The target was a carrier domain-containing protein from Actinomycetes: MDRTIHAQVLDIVREALRLDDFDPAWDFFDLGADSLTVVRIVELVRDRCGADVWITDAFDAPDVDAFAELAATRGPAADGNSAPAPVDAP

The starting design was an 89-residue minibinder: MQIVELTIDADDIEDFSDENFFLFVETMLRDIAEKFNKPLEIDYDEDDKTITITIHAPDGQEVYDTIERILEKGNKREGYFDYTLEIID

The site was mostly helical, with a hydrophobic surface formed by target Phe29, Leu36, Val39, Trp54, Ile55 and Phe59, and polar groups supplied by target Asp34, Ser35, Arg46, Thr56 and Asp60. The binder laid its second and third helices across it. All structures and outcomes here came from computer predictions, and none was measured experimentally.

The first design made the binder changes Asn20His + Ile32Leu + Lys73Gln + Glu78Gln and ranked far worse than the start. It could not be placed reliably on the target, leaving only the old contacts as a guide. In helix 2, Asn20 had touched target Leu36, and Ile32 target Thr56. In helix 3, Lys73 had lain against target Phe29 and Phe59 and hydrogen-bonded to the latter's backbone, while Glu78 had hydrogen-bonded to target Ser35. Disturbing both helices may have been too much.

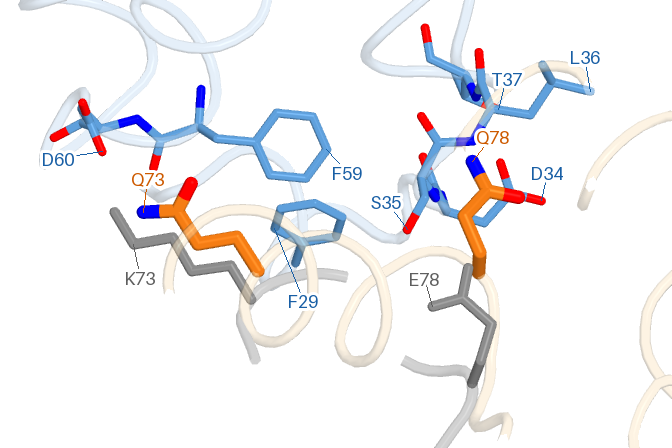
Lys73Gln + Glu78Gln are overlaid on the earlier pose near target Phe29, Ser35 and Phe59, with old side chains gray, new ones orange and target residues blue. Only one of the repeated predictions is pictured each time, with dashes for its possible hydrogen bonds; only those that persist from model to model count as bonds in the text.

Glu34Ala + Lys35His + Glu78Ser was strongly disfavored by the calculation and gave no dependable pose. Binder Glu34 and Lys35 had both rested against target Trp54, and Lys35 had hydrogen-bonded to target Thr56. Shorter side chains plausibly fell short of these partners, as serine may have of target Ser35.

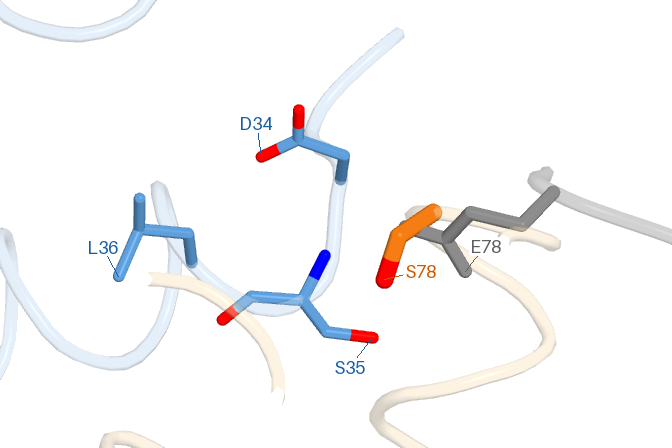
Glu78Ser is superimposed on the earlier pose beside target Asp34, Ser35 and Leu36.

Ile53Leu + Phe81Asp ranked better and became the running best. Neither binder position, 53 in strand 3 or 81 in a loop, made steady contact with the target before or after, so the contacts did not explain the gain.

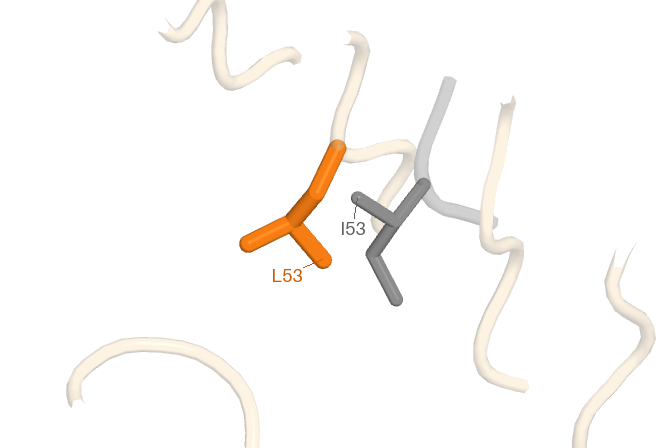
Ile53Leu is shown with no target residue near enough to draw.

With Thr27Tyr + Met28Leu + Glu34Val, the modelled interaction got stronger, and these helix 2 changes were carried forward. Threonine had touched only target Val39, whereas the larger tyrosine also reached target Leu36. Leucine settled against target Ile55, which methionine had only grazed, and valine kept the contact with target Trp54 without carrying a charge. Binder Lys73 also gained a salt bridge to target Asp60. Fuller coverage of the hydrophobic surface was a likely cause, though no single change could be credited.

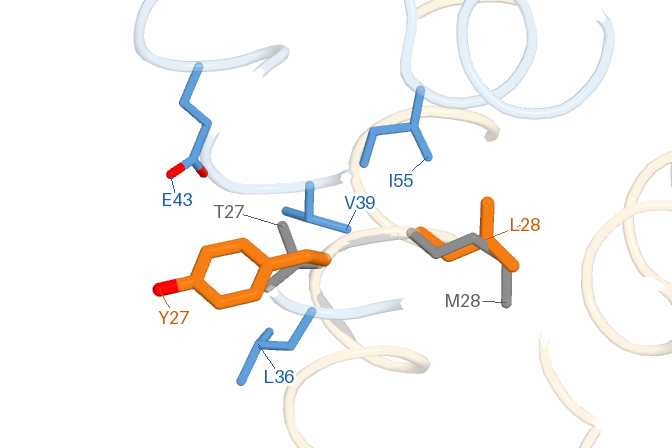
Thr27Tyr + Met28Leu appear with target Leu36, Val39, Glu43 and Ile55.

Leu23Phe + Tyr27Ser + Asp31Glu + Val34Asn was predicted to be deleterious. Phenylalanine still met target Leu36, and glutamate preserved the aspartate's salt bridge to target Arg46 and hydrogen bond to the backbone of target Ile55. However, Ser27 no longer reached target Leu36, and Asn34 left target Trp54. Binder Ile32 and Lys35 also lost their links to target Thr56, and binder Arg77 its hydrogen bond to target Phe29. The polar replacements at 27 and 34 may have loosened the fit.

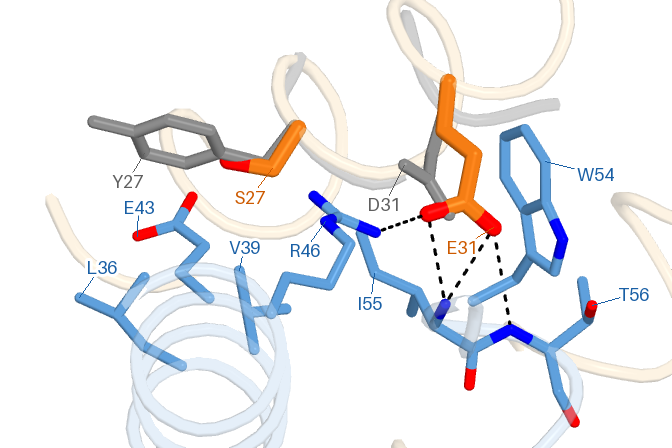
Asp31Glu + Tyr27Ser are drawn with target Leu36, Val39, Arg46, Trp54 and Ile55.

The design carrying Asp31Ala + Lys35Ala + Glu78Asp ranked far below the running best, and its placement was uncertain. Alanine could supply neither the salt bridge to target Arg46 nor the hydrogen bonds to target Ile55 and Thr56, bonds that probably helped align helix 2. Aspartate at 78 kept the charge but had less reach toward target Ser35.

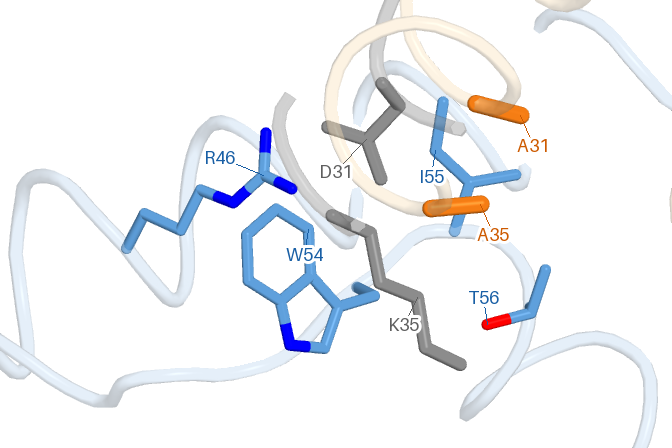
Asp31Ala + Lys35Ala are laid over the earlier pose near target Arg46, Trp54, Ile55 and Thr56.

Asp18Val + Leu23Glu + Arg77Lys was predicted to be neutral and was not kept. Binder position 18, in helix 1, had no steady target partner. Glu23 still leaned on target Leu36, presumably through its methylene groups, and Lys77 reproduced arginine's packing and backbone hydrogen bond at target Phe29. Binder Phe24 picked up target Leu36 as Tyr27 let go, perhaps an even trade.

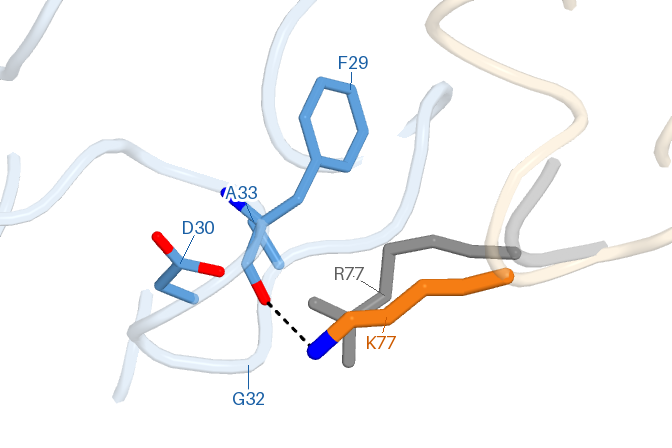
Arg77Lys is seen beside target Phe29, Asp30, Gly32 and Ala33.

Tyr27Leu + Ile70Ser ranked about level with the running best, which stayed in place. Leucine held target Val39 but not Leu36, and serine, in helix 3, held target Phe59 but not Thr56. Binder Lys73 also lost its salt bridge. New packing of binder Thr66 against target Thr56, and of binder Arg69 against target Asp60, may have compensated.

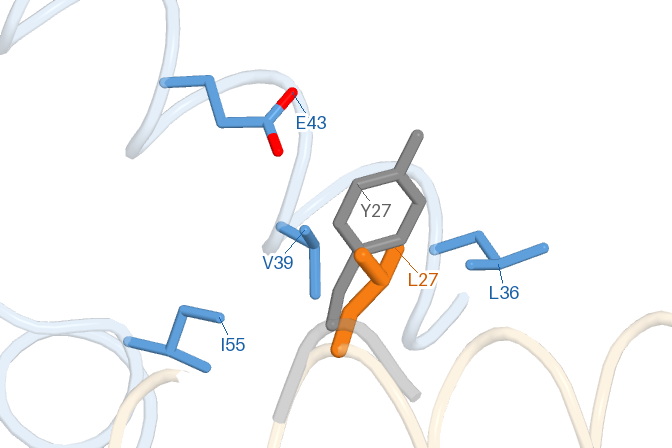
Tyr27Leu is shown among target Leu36, Val39, Glu43 and Ile55.

The calculation heavily disfavored Ile32Ser + Lys35Leu + Ile70Lys + Arg77His and found no convincing arrangement for the complex. Both isoleucines had touched target Thr56, and Lys35 had hydrogen-bonded to it, so that residue's surroundings were probably disrupted. Histidine may also have been too short to replace arginine at target Phe29.

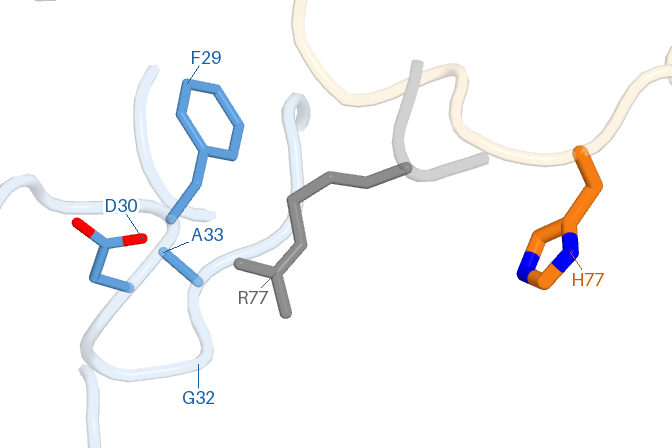
Arg77His is overlaid on the earlier pose by target Phe29, Asp30, Gly32 and Ala33.

Asn20Tyr + Tyr27Asn + Asp31Tyr + Glu78Lys made the modelled interaction much weaker, with no trustworthy pose to inspect. The design removed the ring covering target Leu36 and Val39, replaced the acidic partner of target Arg46 with a bulky neutral group, and reversed the charge beside target Ser35. Any of these, or crowding at binder position 20, could have contributed.

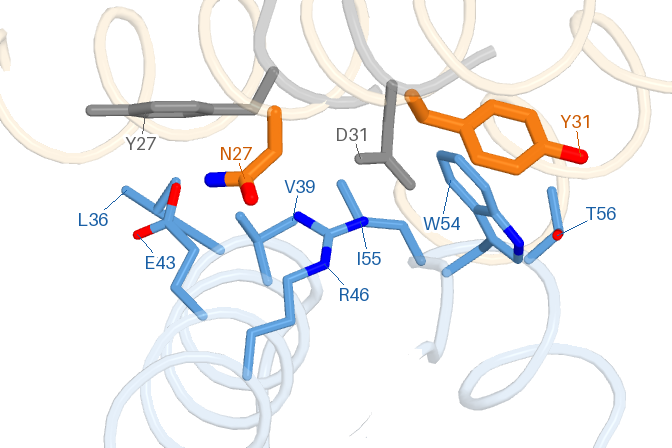
Tyr27Asn + Asp31Tyr are superimposed on the earlier pose with target Leu36, Val39, Arg46 and Ile55.

Ser17Ala + Tyr64Phe + Ile70Ala + Glu72Lys left the ranking essentially unchanged and was set aside. Of these binder positions, only 70 steadily touched the target, and alanine, like serine before it, retained target Phe59 while binder Thr66 took over at target Thr56. Binder Lys73 switched its salt bridge from target Asp60 to target Asp27. Position 70 apparently did not need a large side chain.

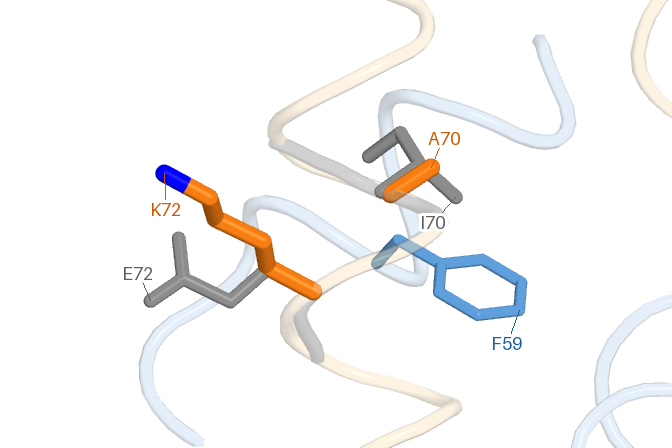
Ile70Ala + Glu72Lys appear with target Phe59, the old binder laid onto the new pose.

Glu5Arg + Ser17Ile + Thr54Asp + Arg77Glu was predicted to be beneficial and became the running best. The contacts offered no explanation. Binder positions 5 and 54, in strands, and 17, in helix 1, had no steady target partners. Glu77 gave up arginine's hydrogen bond and only brushed target Phe29, while binder Glu78 now sat near the like charge of target Asp34. The bond from position 77 was evidently dispensable here.

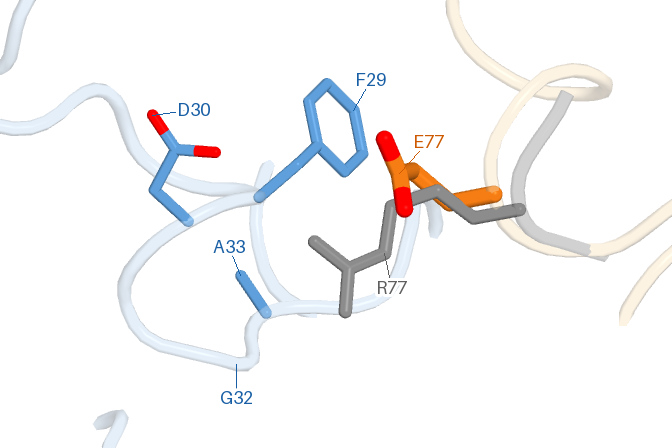
Arg77Glu is drawn next to target Phe29, Asp30, Gly32 and Ala33.

Val34Ala + Lys73Glu + Gly74Pro ranked worse, and the binder shifted on the target. Alanine still touched target Trp54, but Glu73 lost lysine's contacts with target Phe59 and Asp60, possibly repelled by the aspartate. The backbone hydrogen bond from binder Gly74 to target Ser35 also disappeared. Proline lacks an amide hydrogen and may have distorted helix 3.

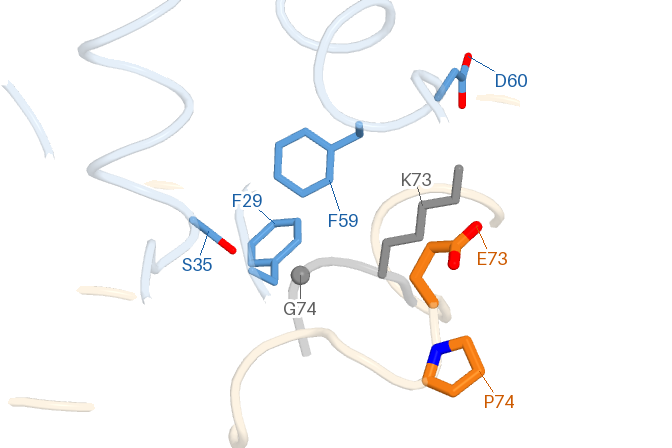
Lys73Glu + Gly74Pro are shown with target Phe29, Ser35, Phe59 and Asp60.

Tyr27Asp + Ile32Asn + Lys35Arg + Arg69Tyr was predicted to be highly deleterious, and no reliable complex emerged. Polar groups replaced side chains that had packed against target Leu36, Val39 and Thr56, and tyrosine could not reproduce the salt bridge from binder Arg69 to target Asp60. Packing and charge pairing probably both suffered.

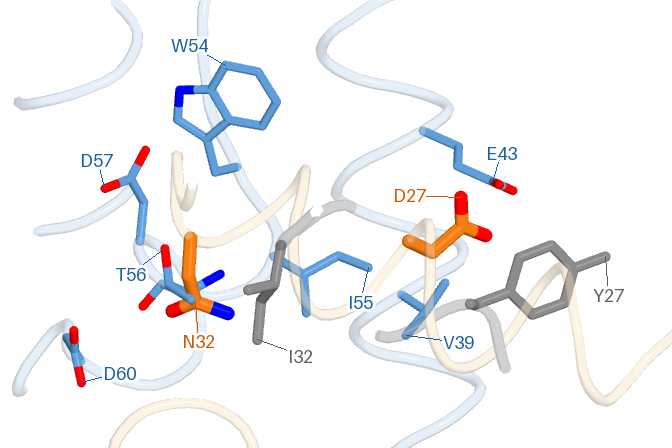
Tyr27Asp + Ile32Asn are laid over the earlier pose near target Val39, Glu43, Ile55 and Thr56.

With Thr66Gln + Lys73Gln + Glu78Lys, all in helix 3, the modelled interaction became far weaker. Gln66 only skimmed target Thr56 and Asp60. Gln73 lay against target Phe29 and Phe59 but lacked lysine's hydrogen bond and salt bridge, and binder Gly74 lost its bond to target Ser35. Lys78 might have been expected to pair with target Asp34, yet hardly touched it, so the lost polar contacts seemingly went unreplaced.

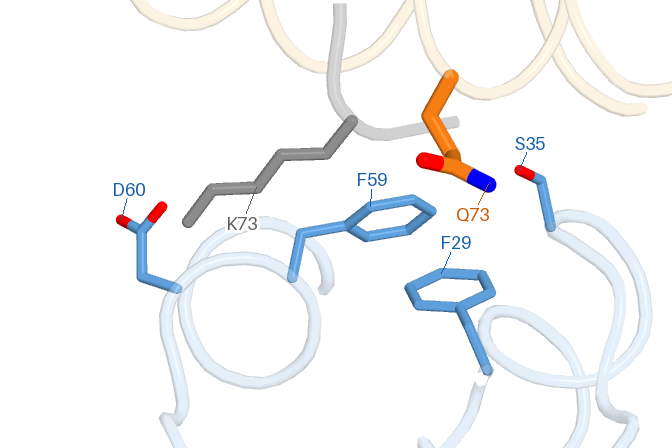
Lys73Gln is seen with target Phe29, Ser35, Phe59 and Asp60.

Leu28Ala + Arg69His + Glu77Lys + Glu78Leu ranked much worse. Alanine scarcely reached target Ile55, histidine made a hydrogen bond to target Asp60 in place of a salt bridge, and Leu78 had no steady partner. Binder Phe24 also came away from target Val39. Lys77 restored packing and a backbone hydrogen bond at target Phe29, apparently too little to offset the losses.

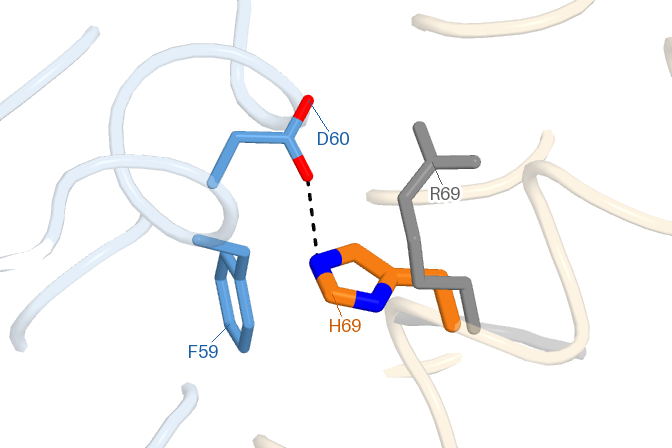
Arg69His appears beside target Phe59 and Asp60.

The calculation was about indifferent to Asp15Ser + Gly74Val, which was not carried forward. Binder position 15, in helix 1, made no steady target contact. Val74 exchanged glycine's backbone hydrogen bond for packing against target Ser35 and Phe59, while binder Lys73 stopped packing against that phenylalanine and binder Glu78 gained a hydrogen bond to the serine. The gains and losses may have cancelled.

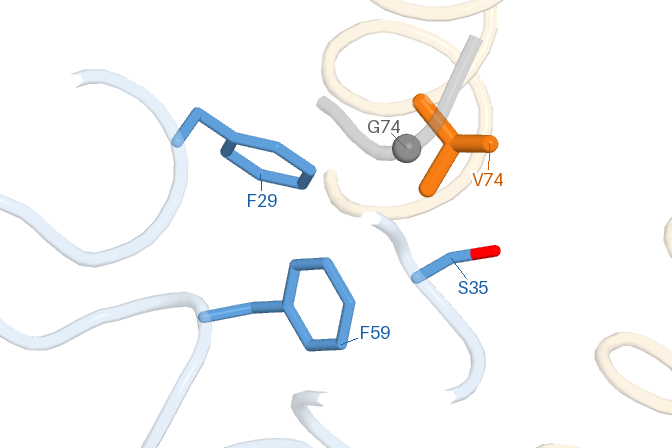
Gly74Val is drawn with target Phe29, Ser35 and Phe59.

Lys35Arg + Arg69Lys weakened the modelled interaction, although both changes preserved charge. Arg35 still touched target Trp54 and hydrogen-bonded to target Thr56, and Lys69 still formed a salt bridge with target Asp60. The contacts therefore did not account for the drop.

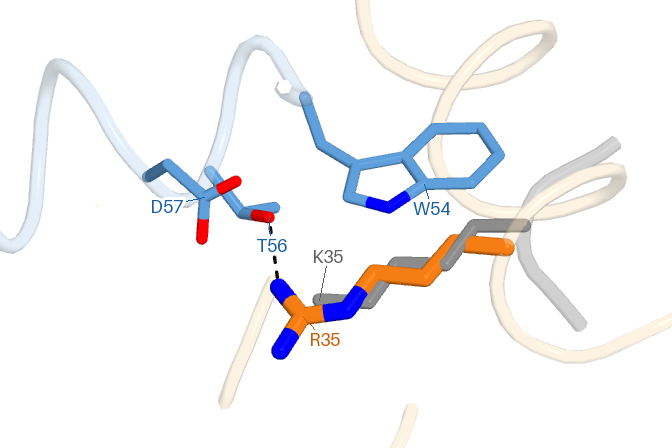
Lys35Arg is shown near target Trp54, Thr56 and Asp57.

Lys35Val + Glu78Tyr was strongly disfavored by the calculation, which could not position the binder with confidence. Valine had neither lysine's long chain to lay along target Trp54 nor its amine to bond with target Thr56. Tyrosine may also have fitted poorly near target Asp34, but the two effects could not be separated.

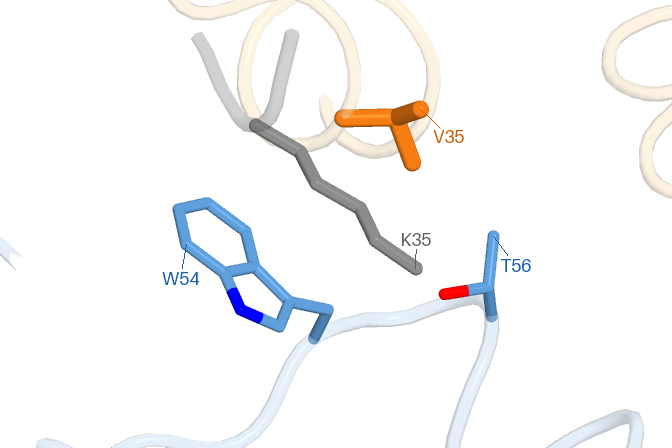
Lys35Val is overlaid on the earlier pose beside target Trp54 and Thr56.

The best design overall combined Ile53Leu + Phe81Asp, Thr27Tyr + Met28Leu + Glu34Val, and Glu5Arg + Ser17Ile + Thr54Asp + Arg77Glu. It ranked far better than the start, and its interface was predicted with confidence.

Its sequence was: MQIVRLTIDADDIEDFIDENFFLFVEYLLRDIAVKFNKPLEIDYDEDDKTITLDIHAPDGQEVYDTIERILEKGNKEEGYDDYTLEIID

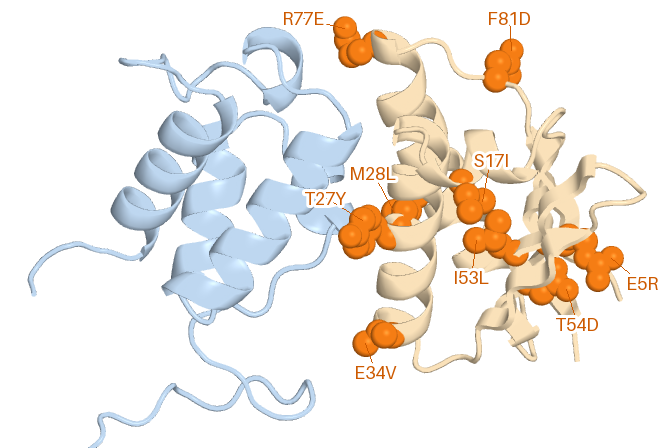
The whole final complex is shown with the target pale blue, the binder pale orange and side chains that differ from the start as orange spheres.

Against this target, the predictions favored a binder with a largely hydrophobic face on helix 2. Binder Phe24 met target Val39 and Phe59, Tyr27 covered target Leu36 and Val39, and binder Leu28, Ile32 and Val34 met target Ile55, Thr56 and Trp54, respectively. They also favored well-placed charges around that face: binder Asp31 for target Arg46 and the Ile55 backbone, binder Lys35 for target Trp54 and Thr56, and binder Arg69 and Lys73 for target Asp60. Every design that replaced binder Glu78 ranked far worse, despite its acidic neighbor on the target, although other changes always came with it.

The predictions left room for glutamate at binder position 23, leucine at 27, small residues at 70, valine at 74 and either charge at 77, and some gains involved positions outside the interface. They disfavored combinations that put small polar residues at 27 or 32, proline at 74, or anything else in place of Asp31, Lys35, Arg69 or Lys73. Since changes always came in groups, these preferences remained inferences, but the evidence favored keeping those exact charged side chains, as even exchanging lysine and arginine at 35 and 69 ranked worse.